# Side-chain replacements in a minibinder against a HipA N-terminal subdomain 1 domain-containing protein

Target sequence, possibly one domain of the full protein: MQRAGKVFFKDIIAGIVWQDEDGYGFVYDEQYLQSANPIPVSFTLPLRSEAYRSNTMIPFFDGLIPEGWLLDIAVKNWKLNERDRMGLLLSACRDCIGAVSIQAIESNEIT

Starting binder, 67 residues: MNIPEEAFREVVRLLEKAKAAIEANPDGPNIDAFRYALRAQRIFRENGQSDEALLELMKEILGEYVN

Predicted starting complex, target first:
Amino acid sequence: MQRAGKVFFKDIIAGIVWQDEDGYGFVYDEQYLQSANPIPVSFTLPLRSEAYRSNTMIPFFDGLIPEGWLLDIAVKNWKLNERDRMGLLLSACRDCIGAVSIQAIESNEIT
Amino acid sequence: MNIPEEAFREVVRLLEKAKAAIEANPDGPNIDAFRYALRAQRIFRENGQSDEALLELMKEILGEYVN
């Protein structure tokens, strides 16, 4: 597990999203699944205990990354890599006001 | 521009932090500058300001770093 983030739904931790040598993953938090009325973070990610795995970034999370003029400026002027979707996710979605936000897990917290 | 003075000051502060981050790391990807700019955009949008207004302010503060 090389990079990871905590996934919050309405400010409650819902799971972990990560990138590793084999691709991307997402798993729901066990206590979240056991809550009274758990809500999936997306209809494309039904509630379950098993991790989701994909060779590419999971479409729901990829869709959270801001697209448009400000990203274009950052790519053109500030050397950001538009193809590094995990890096963009962890940097851009930290302060999302919608139902979902993502807090990067520092590398010293990931063994 | 019809935005609380406090919110406008915070946007300016964030854009100045973005400029400082770019100047401190001119050769590598500047994730901090992007994060500061995104926070500034959120504040402007929350206060009814257009993206065009933010872009004009960014040109004023960041100058050559916004092309």
């Amino acid at each position: 597990m090389q990079r990871a983030g905590k996934v919050f739904f309405k400010d409650i931790i819902a799971g972990i999203v990560w990138q590793d040598e084999d691709g991307y993953g997402f798993v729901y938090d066990e206590q979240y699944l056991q809550s009274a009325n758990p809500i999936p973070v997306s209809f494309t990610l039904p509630l379950r205990s098993e991790a989701y795995r994909s060779n590419t970034m999971i479409p729901f999370f990829d869709g959270l990354i801001p697209e448009g003029w400000l990203l274009d400026i950052a790519v053109k002027n500030w050397k950001l890599n538009e193809r590094d979707r995990m890096g963009l996710l962890l940097s851009a979605c930290r302060d999302c006001i919608g139902a979902v936000s993502i807090q990067a897990i520092e590398s010293n917290e990931i063994t | 521009m019809n935005i609380p003075e406090e919110a406008f000051r915070e946007v300016v502060r964030l854009l100045e932090k973005a400029k400082a981050a770019i100047e401190a790391n001119p050769d590598g990807p500047n994730i901090d500058a992007f994060r500061y700019a995104l926070r500034a955009q959120r504040i402007f949008r929350e206060n009814g300001q257009s993206d065009e207004a933010l872009l004009e302010l960014m040109k004023e503060i960041l100058g050559e770093y916004v092309n």

The site on this HipA subdomain protein is largely hydrophobic. Binder helix 2 lies across target Pro66, Leu70, Leu71, Ala74, Leu80 and Ala92, with the charged Arg94 and Asp95 at one edge. Binder helix 3 covers target Trp69, and helices 1, 2 and 3 converge on target Trp78.

All structures and binding effects here are computed, not measured, and may be mistaken. Each design makes one replacement in the reference, the best binder so far, which at first is the starting sequence.

## Around target Trp69 and Trp78

With Leu54 to Tyr, the binder is predicted to end up binding about as well as before. Both side chains rest against target Trp69 from helix 3, and the ring finds no new partner, although binder Phe34 now meets target Trp78. Leu54 stays.

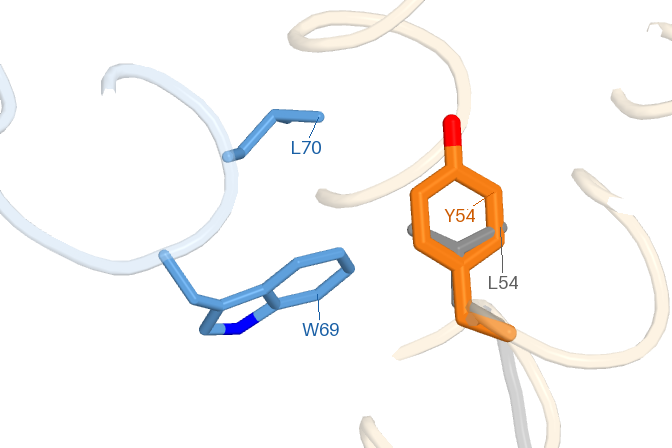
Leu54 to Tyr beside target Trp69 and Leu70, with the old side chain gray, the new one orange and target residues blue. Here and below, any dashes link polar atoms that lie close in one sampled model; the text follows the consensus of the predictions, so the two can differ.

Introducing Asn30 to Tyr leaves predicted binding intact. This loop position keeps its backbone-to-backbone hydrogen bond with target Trp78, and the ring adds packing against Trp78 and Lys79. Binder Pro26 gains a backbone hydrogen bond to target Lys79, and binder Arg39 a salt bridge with target Asp95. The additions bring no clear benefit, and the reference stands.

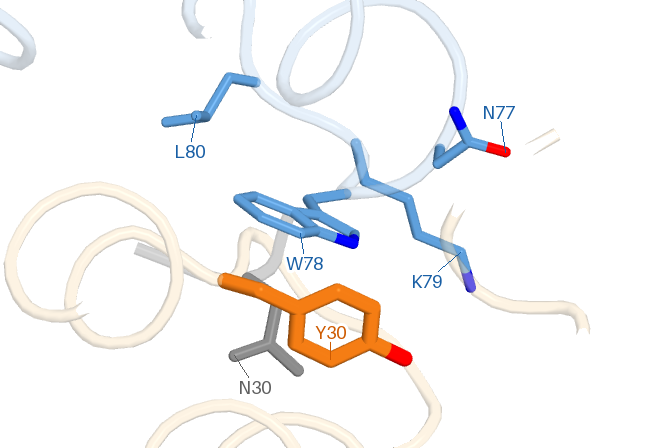
Asn30 to Tyr beside target Asn77, Trp78, Lys79 and Leu80.

Phe34 to Tyr, compared with the reference, produces equivalent modelled binding. From helix 2, either ring contacts target Leu70, Leu71, Ala74 and Leu80, and tyrosine also reaches Trp78. Its hydroxyl makes no hydrogen bond to the target, which may be why it adds little. Tyrosine is not kept.

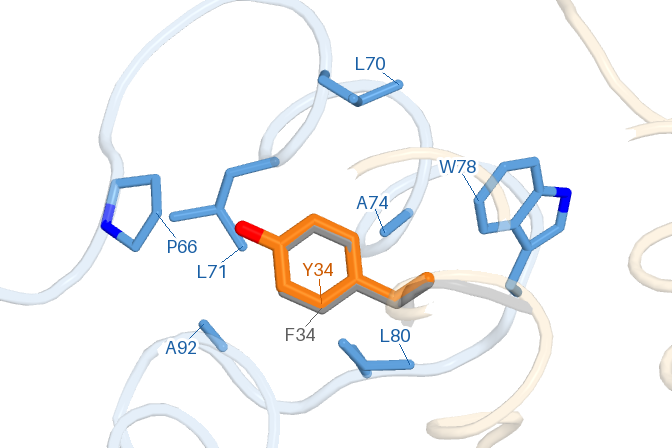
Phe34 to Tyr among target Leu70, Leu71, Ala74, Trp78 and Leu80.

Consider Leu62 to Tyr, which is expected to worsen binding. The helix 3 leucine sits against target Trp78, whereas tyrosine only grazes it. The rigid ring probably cannot take up the same space, so Leu62 stays.

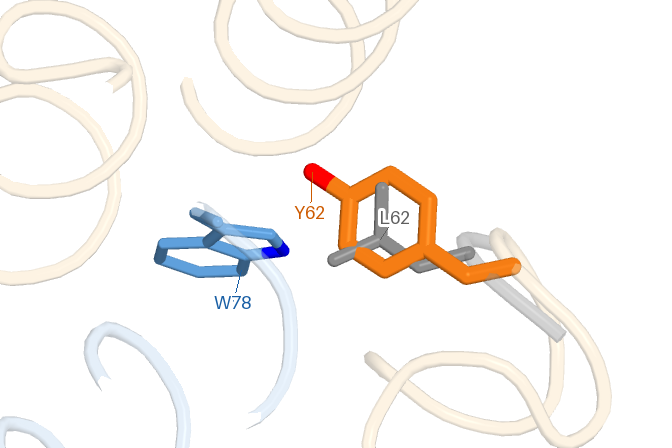
Leu62 to Tyr next to target Trp78.

For Leu62 to Lys, computed affinity shows no departure from the reference. Lysine maintains the contact with target Trp78, suggesting that its flexible hydrocarbon stem can stand in for leucine. Binder Asn67 loses its backbone hydrogen bonds to target Lys76 and Asn77, and binder Leu38 leaves target Leu70, at no evident net cost. The reference is unchanged.

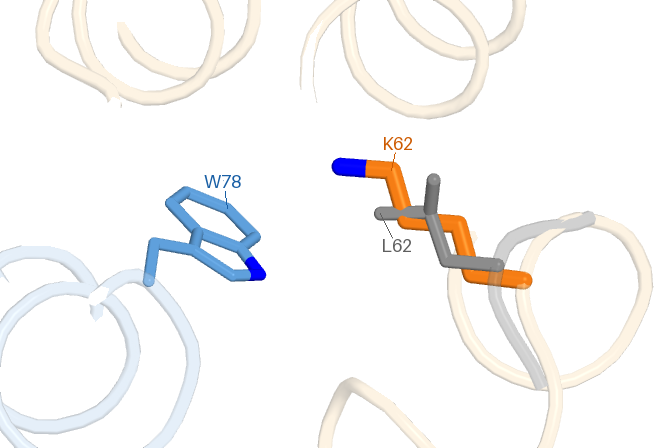
Leu62 to Lys next to target Trp78.

The Ile22 to Met variant has a predicted affinity similar to the reference. Both hydrophobic side chains reach target Trp78 from helix 1, and binder Phe34 now touches that ring too. Methionine appears to do the same job and is not carried forward.

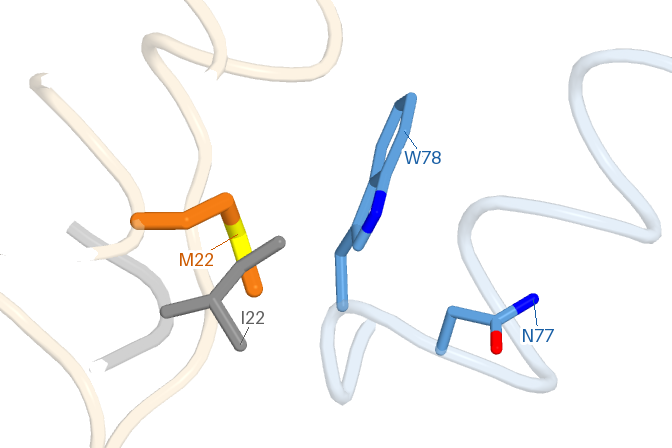
Ile22 to Met near target Asn77 and Trp78.

As for Pro29 to Asp, modelled binding ends up about where it was. The loop proline only brushes target Trp78, Lys79 and Leu80, while aspartate settles against Leu80. A carboxylate presumably gains little from a hydrocarbon neighbor, and Pro29 stays.

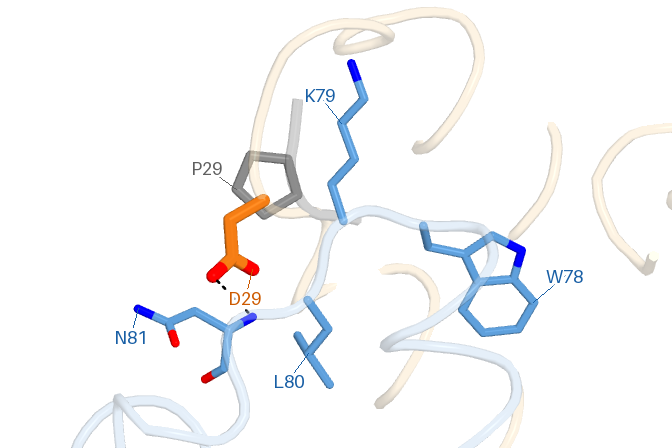
Pro29 to Asp beside target Trp78, Lys79, Leu80 and Asn81.

## The target Pro66 patch and the Trp69 face

Introducing Leu38 to Tyr is expected to leave binding intact. The ring inherits leucine's contacts from helix 2 to target Pro66, Leu70 and Ala92, and binder Phe34 picks up target Pro66. The patch seems to accept extra bulk without rewarding it, so the reference stands.

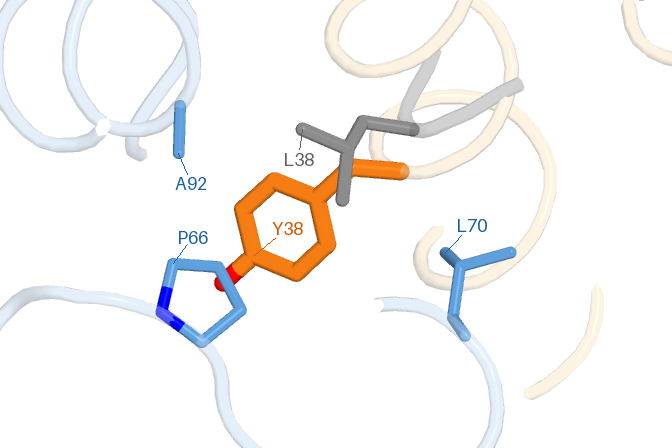
Leu38 to Tyr against target Pro66, Leu70 and Ala92.

Leu55 to Asn gives computed binding equivalent to the reference. The polar side chain still lies against target Trp69 from helix 3. Binder Phe34 meets target Trp78 and binder Arg35 meets target Arg94, while binder Leu38 slips off target Leu70. Strong hydrophobicity seems optional at position 55, and leucine remains.

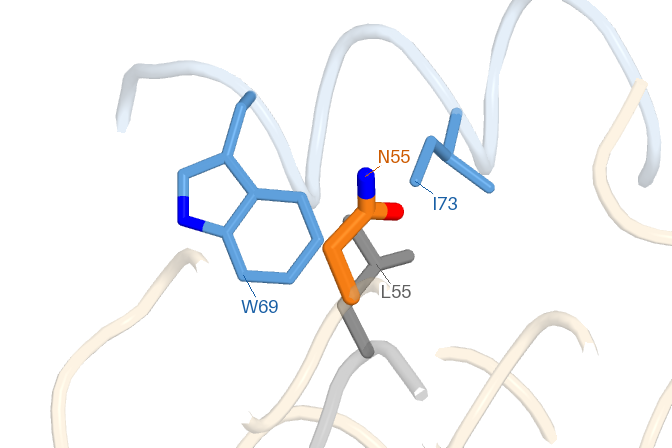
Leu55 to Asn near target Trp69 and Ile73.

Consider Asp51 to Leu, which leaves predicted binding much as it is. The helix 3 aspartate both touches target Trp69 and hydrogen-bonds to it, while leucine keeps only the packing. Either the bond is worth little or the nonpolar surface compensates. Asp51 is retained.

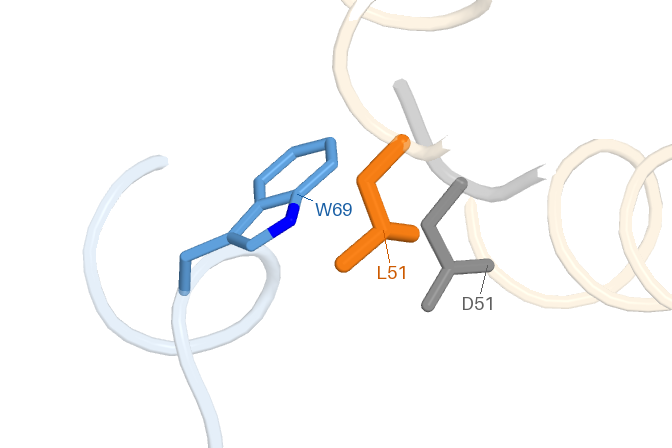
Asp51 to Leu beside target Trp69.

For Leu38 to Phe, modelled affinity is level with the reference. Phenylalanine keeps target Pro66, Leu70 and Ala92 and extends to Ile97. Binder Phe34 gains contact with target Pro66, and binder Arg35 with target Arg94. Like tyrosine, this ring offers no apparent advantage, and Leu38 stays.

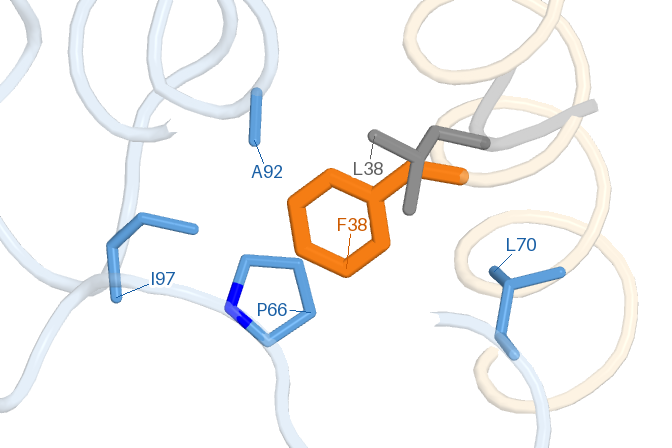
Leu38 to Phe among target Pro66, Leu70, Ala92 and Ile97.

## The binder's turn from helix 1 into helix 2

The Asn30 to Val variant has higher predicted affinity and becomes the reference. The backbone hydrogen bond with target Trp78 persists. Binder Pro26 gains a backbone hydrogen bond to target Lys79 and binder Arg39 a salt bridge with target Asp95, while binder Leu38 loses target Leu70. The same gains accompany Tyr30 without benefit, so the contacts do not explain this result. One possibility is that the compact, branched valine steadies the loop.

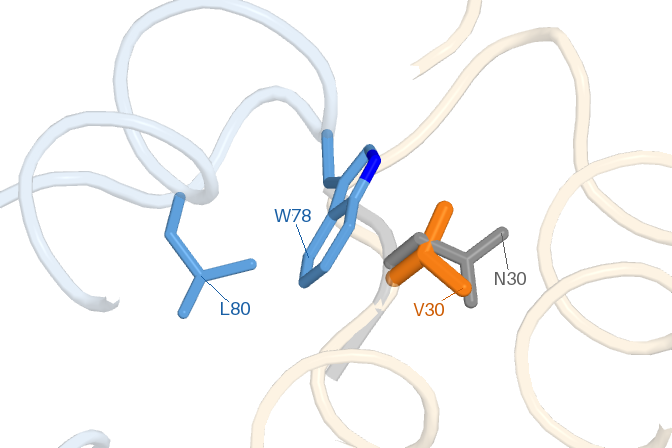
Asn30 to Val near target Trp78 and Leu80.

As for Ile22 to Tyr, the binder is predicted to end up binding worse. Tyrosine still contacts target Trp78, but binder Met58 and Leu62 both lose their hold on it. Unlike isoleucine or the flexible methionine, the ring probably crowds its neighbors away. Ile22 stays.

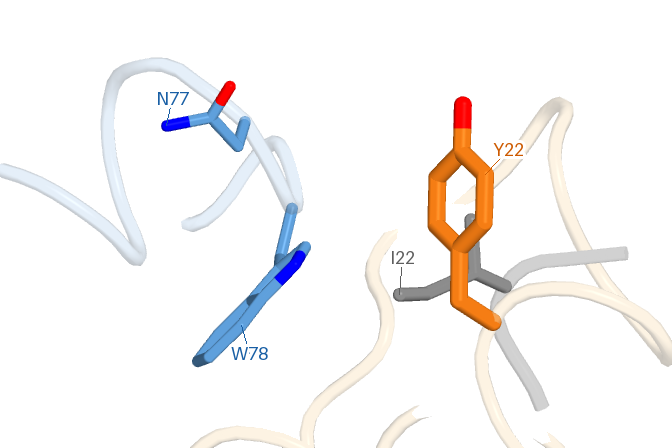
Ile22 to Tyr near target Asn77 and Trp78.

Introducing Ile31 to Tyr raises computed binding. At the start of helix 2, isoleucine touches only target Ser91. Tyrosine keeps that contact, spreads over target Leu80, Gly87 and Leu88, and hydrogen-bonds to target Asp84. A nonpolar ring with a polar tip plausibly suits this hydrophobic surface bordered by a carboxylate. Tyr31 joins Val30 in the reference.

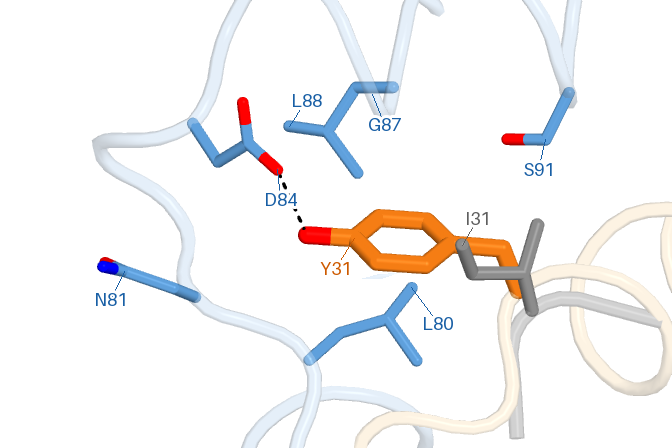
Ile31 to Tyr among target Leu80, Asp84, Gly87, Leu88 and Ser91.

Val30 to Met, compared with the reference, produces looser modelled binding. Methionine preserves the backbone bond with target Trp78 and even adds packing against it, so lost contacts are not the explanation. Neither methionine nor tyrosine profits from extra reach here, which fits a role in loop shape. Val30 is kept.

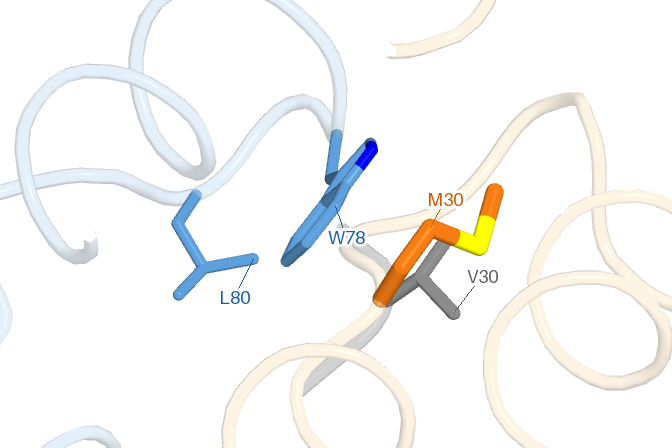
Val30 to Met near target Trp78 and Leu80.

## Binder helix 2 over the hydrophobic center and charged edge

Consider Phe34 to Trp, which is predicted to improve binding. In the current reference, phenylalanine contacts target Leu70, Leu71, Ala74, Leu80 and Leu88. The indole holds all of these and adds Pro66, Trp78 and Ala92, probably filling the hollow better than a single ring can. Binder Tyr31 also gains a backbone hydrogen bond to target Ser91, which binder Arg35 no longer touches. Trp34 enters the reference.

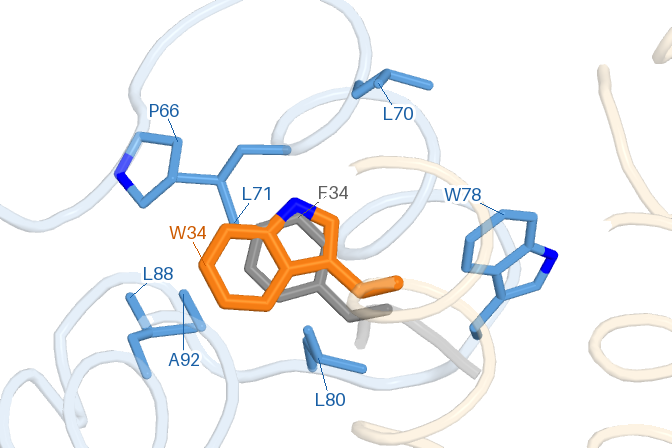
Phe34 to Trp among target Pro66, Leu70, Leu71, Trp78, Leu80, Leu88 and Ala92.

For Arg39 to Lys, expected affinity does not depart from the reference. Either cation lies against target Asp95 and forms a salt bridge, so the two seem interchangeable. Binder Arg35 now pairs with that aspartate too, and binder Trp34 reaches target Ser91, without clear effect. Arg39 stays.

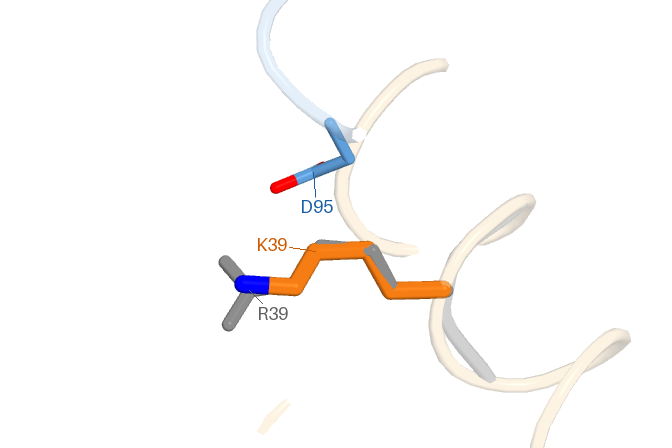
Arg39 to Lys beside target Asp95.

The Trp34 to Gln variant has far lower predicted affinity than the reference. Glutamine retains target Ala74, Trp78 and Leu80 but gives up Pro66, Leu70, Leu71, Leu88 and Ala92. Binder Tyr31 loses its backbone bond to target Ser91, though binder Leu38 regains target Leu70. A smaller, polar amide likely leaves the hydrophobic hollow underfilled. Trp34 is retained.

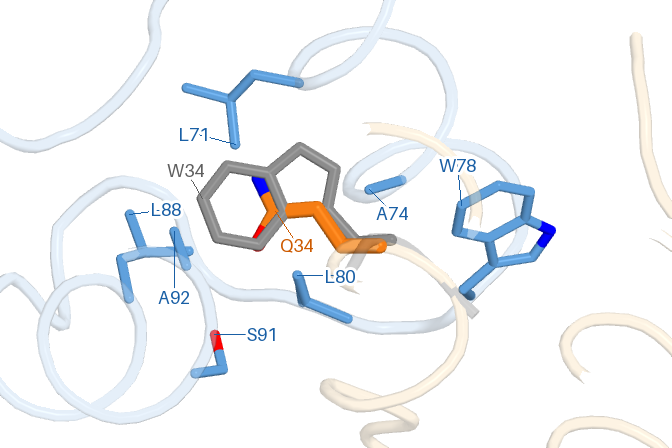
Trp34 to Gln among target Leu71, Ala74, Trp78, Leu80, Leu88 and Ala92.

## The whole interface

The best design overall combines Asn30 to Val, Ile31 to Tyr and Phe34 to Trp. It is predicted to bind far better than the starting binder, and its interface is modelled with confidence.

Final binder: MNIPEEAFREVVRLLEKAKAAIEANPDGPVYDAWRYALRAQRIFRENGQSDEALLELMKEILGEYVN

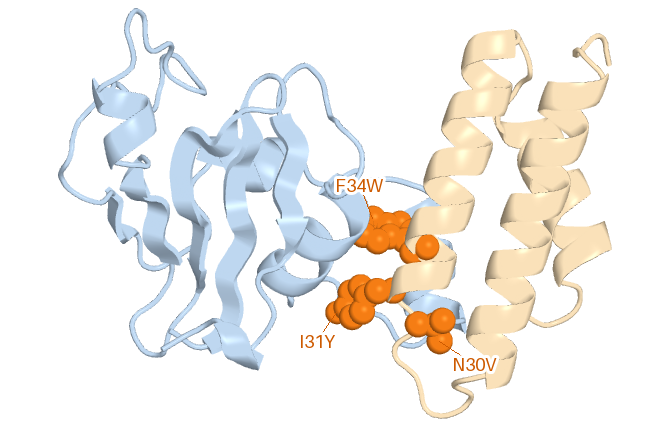
The final complex, with the target pale blue, the binder pale orange and the side chains that differ from the start as orange spheres.

The predictions favor large aromatics early in binder helix 2: tryptophan at 34 in the target's leucine-lined hollow, and tyrosine at 31 covering target Leu88 and bonding to Asp84. At binder position 30, whose backbone pairs with target Trp78, they prefer compact valine. They also favor nonaromatic side chains with hydrocarbon surface at binder positions 22 and 62, which enclose that tryptophan together with binder Met58.

The rest appears more permissive. Binder positions 51, 54 and 55 over target Trp69 tolerate the replacements tried, binder position 38 accepts leucine or a single aromatic ring, and either arginine or lysine at 39 pairs with target Asp95. The predictions argue against a smaller polar residue at binder position 34, tyrosine at 22 or 62, and methionine at 30, and they do not reward added contact for its own sake.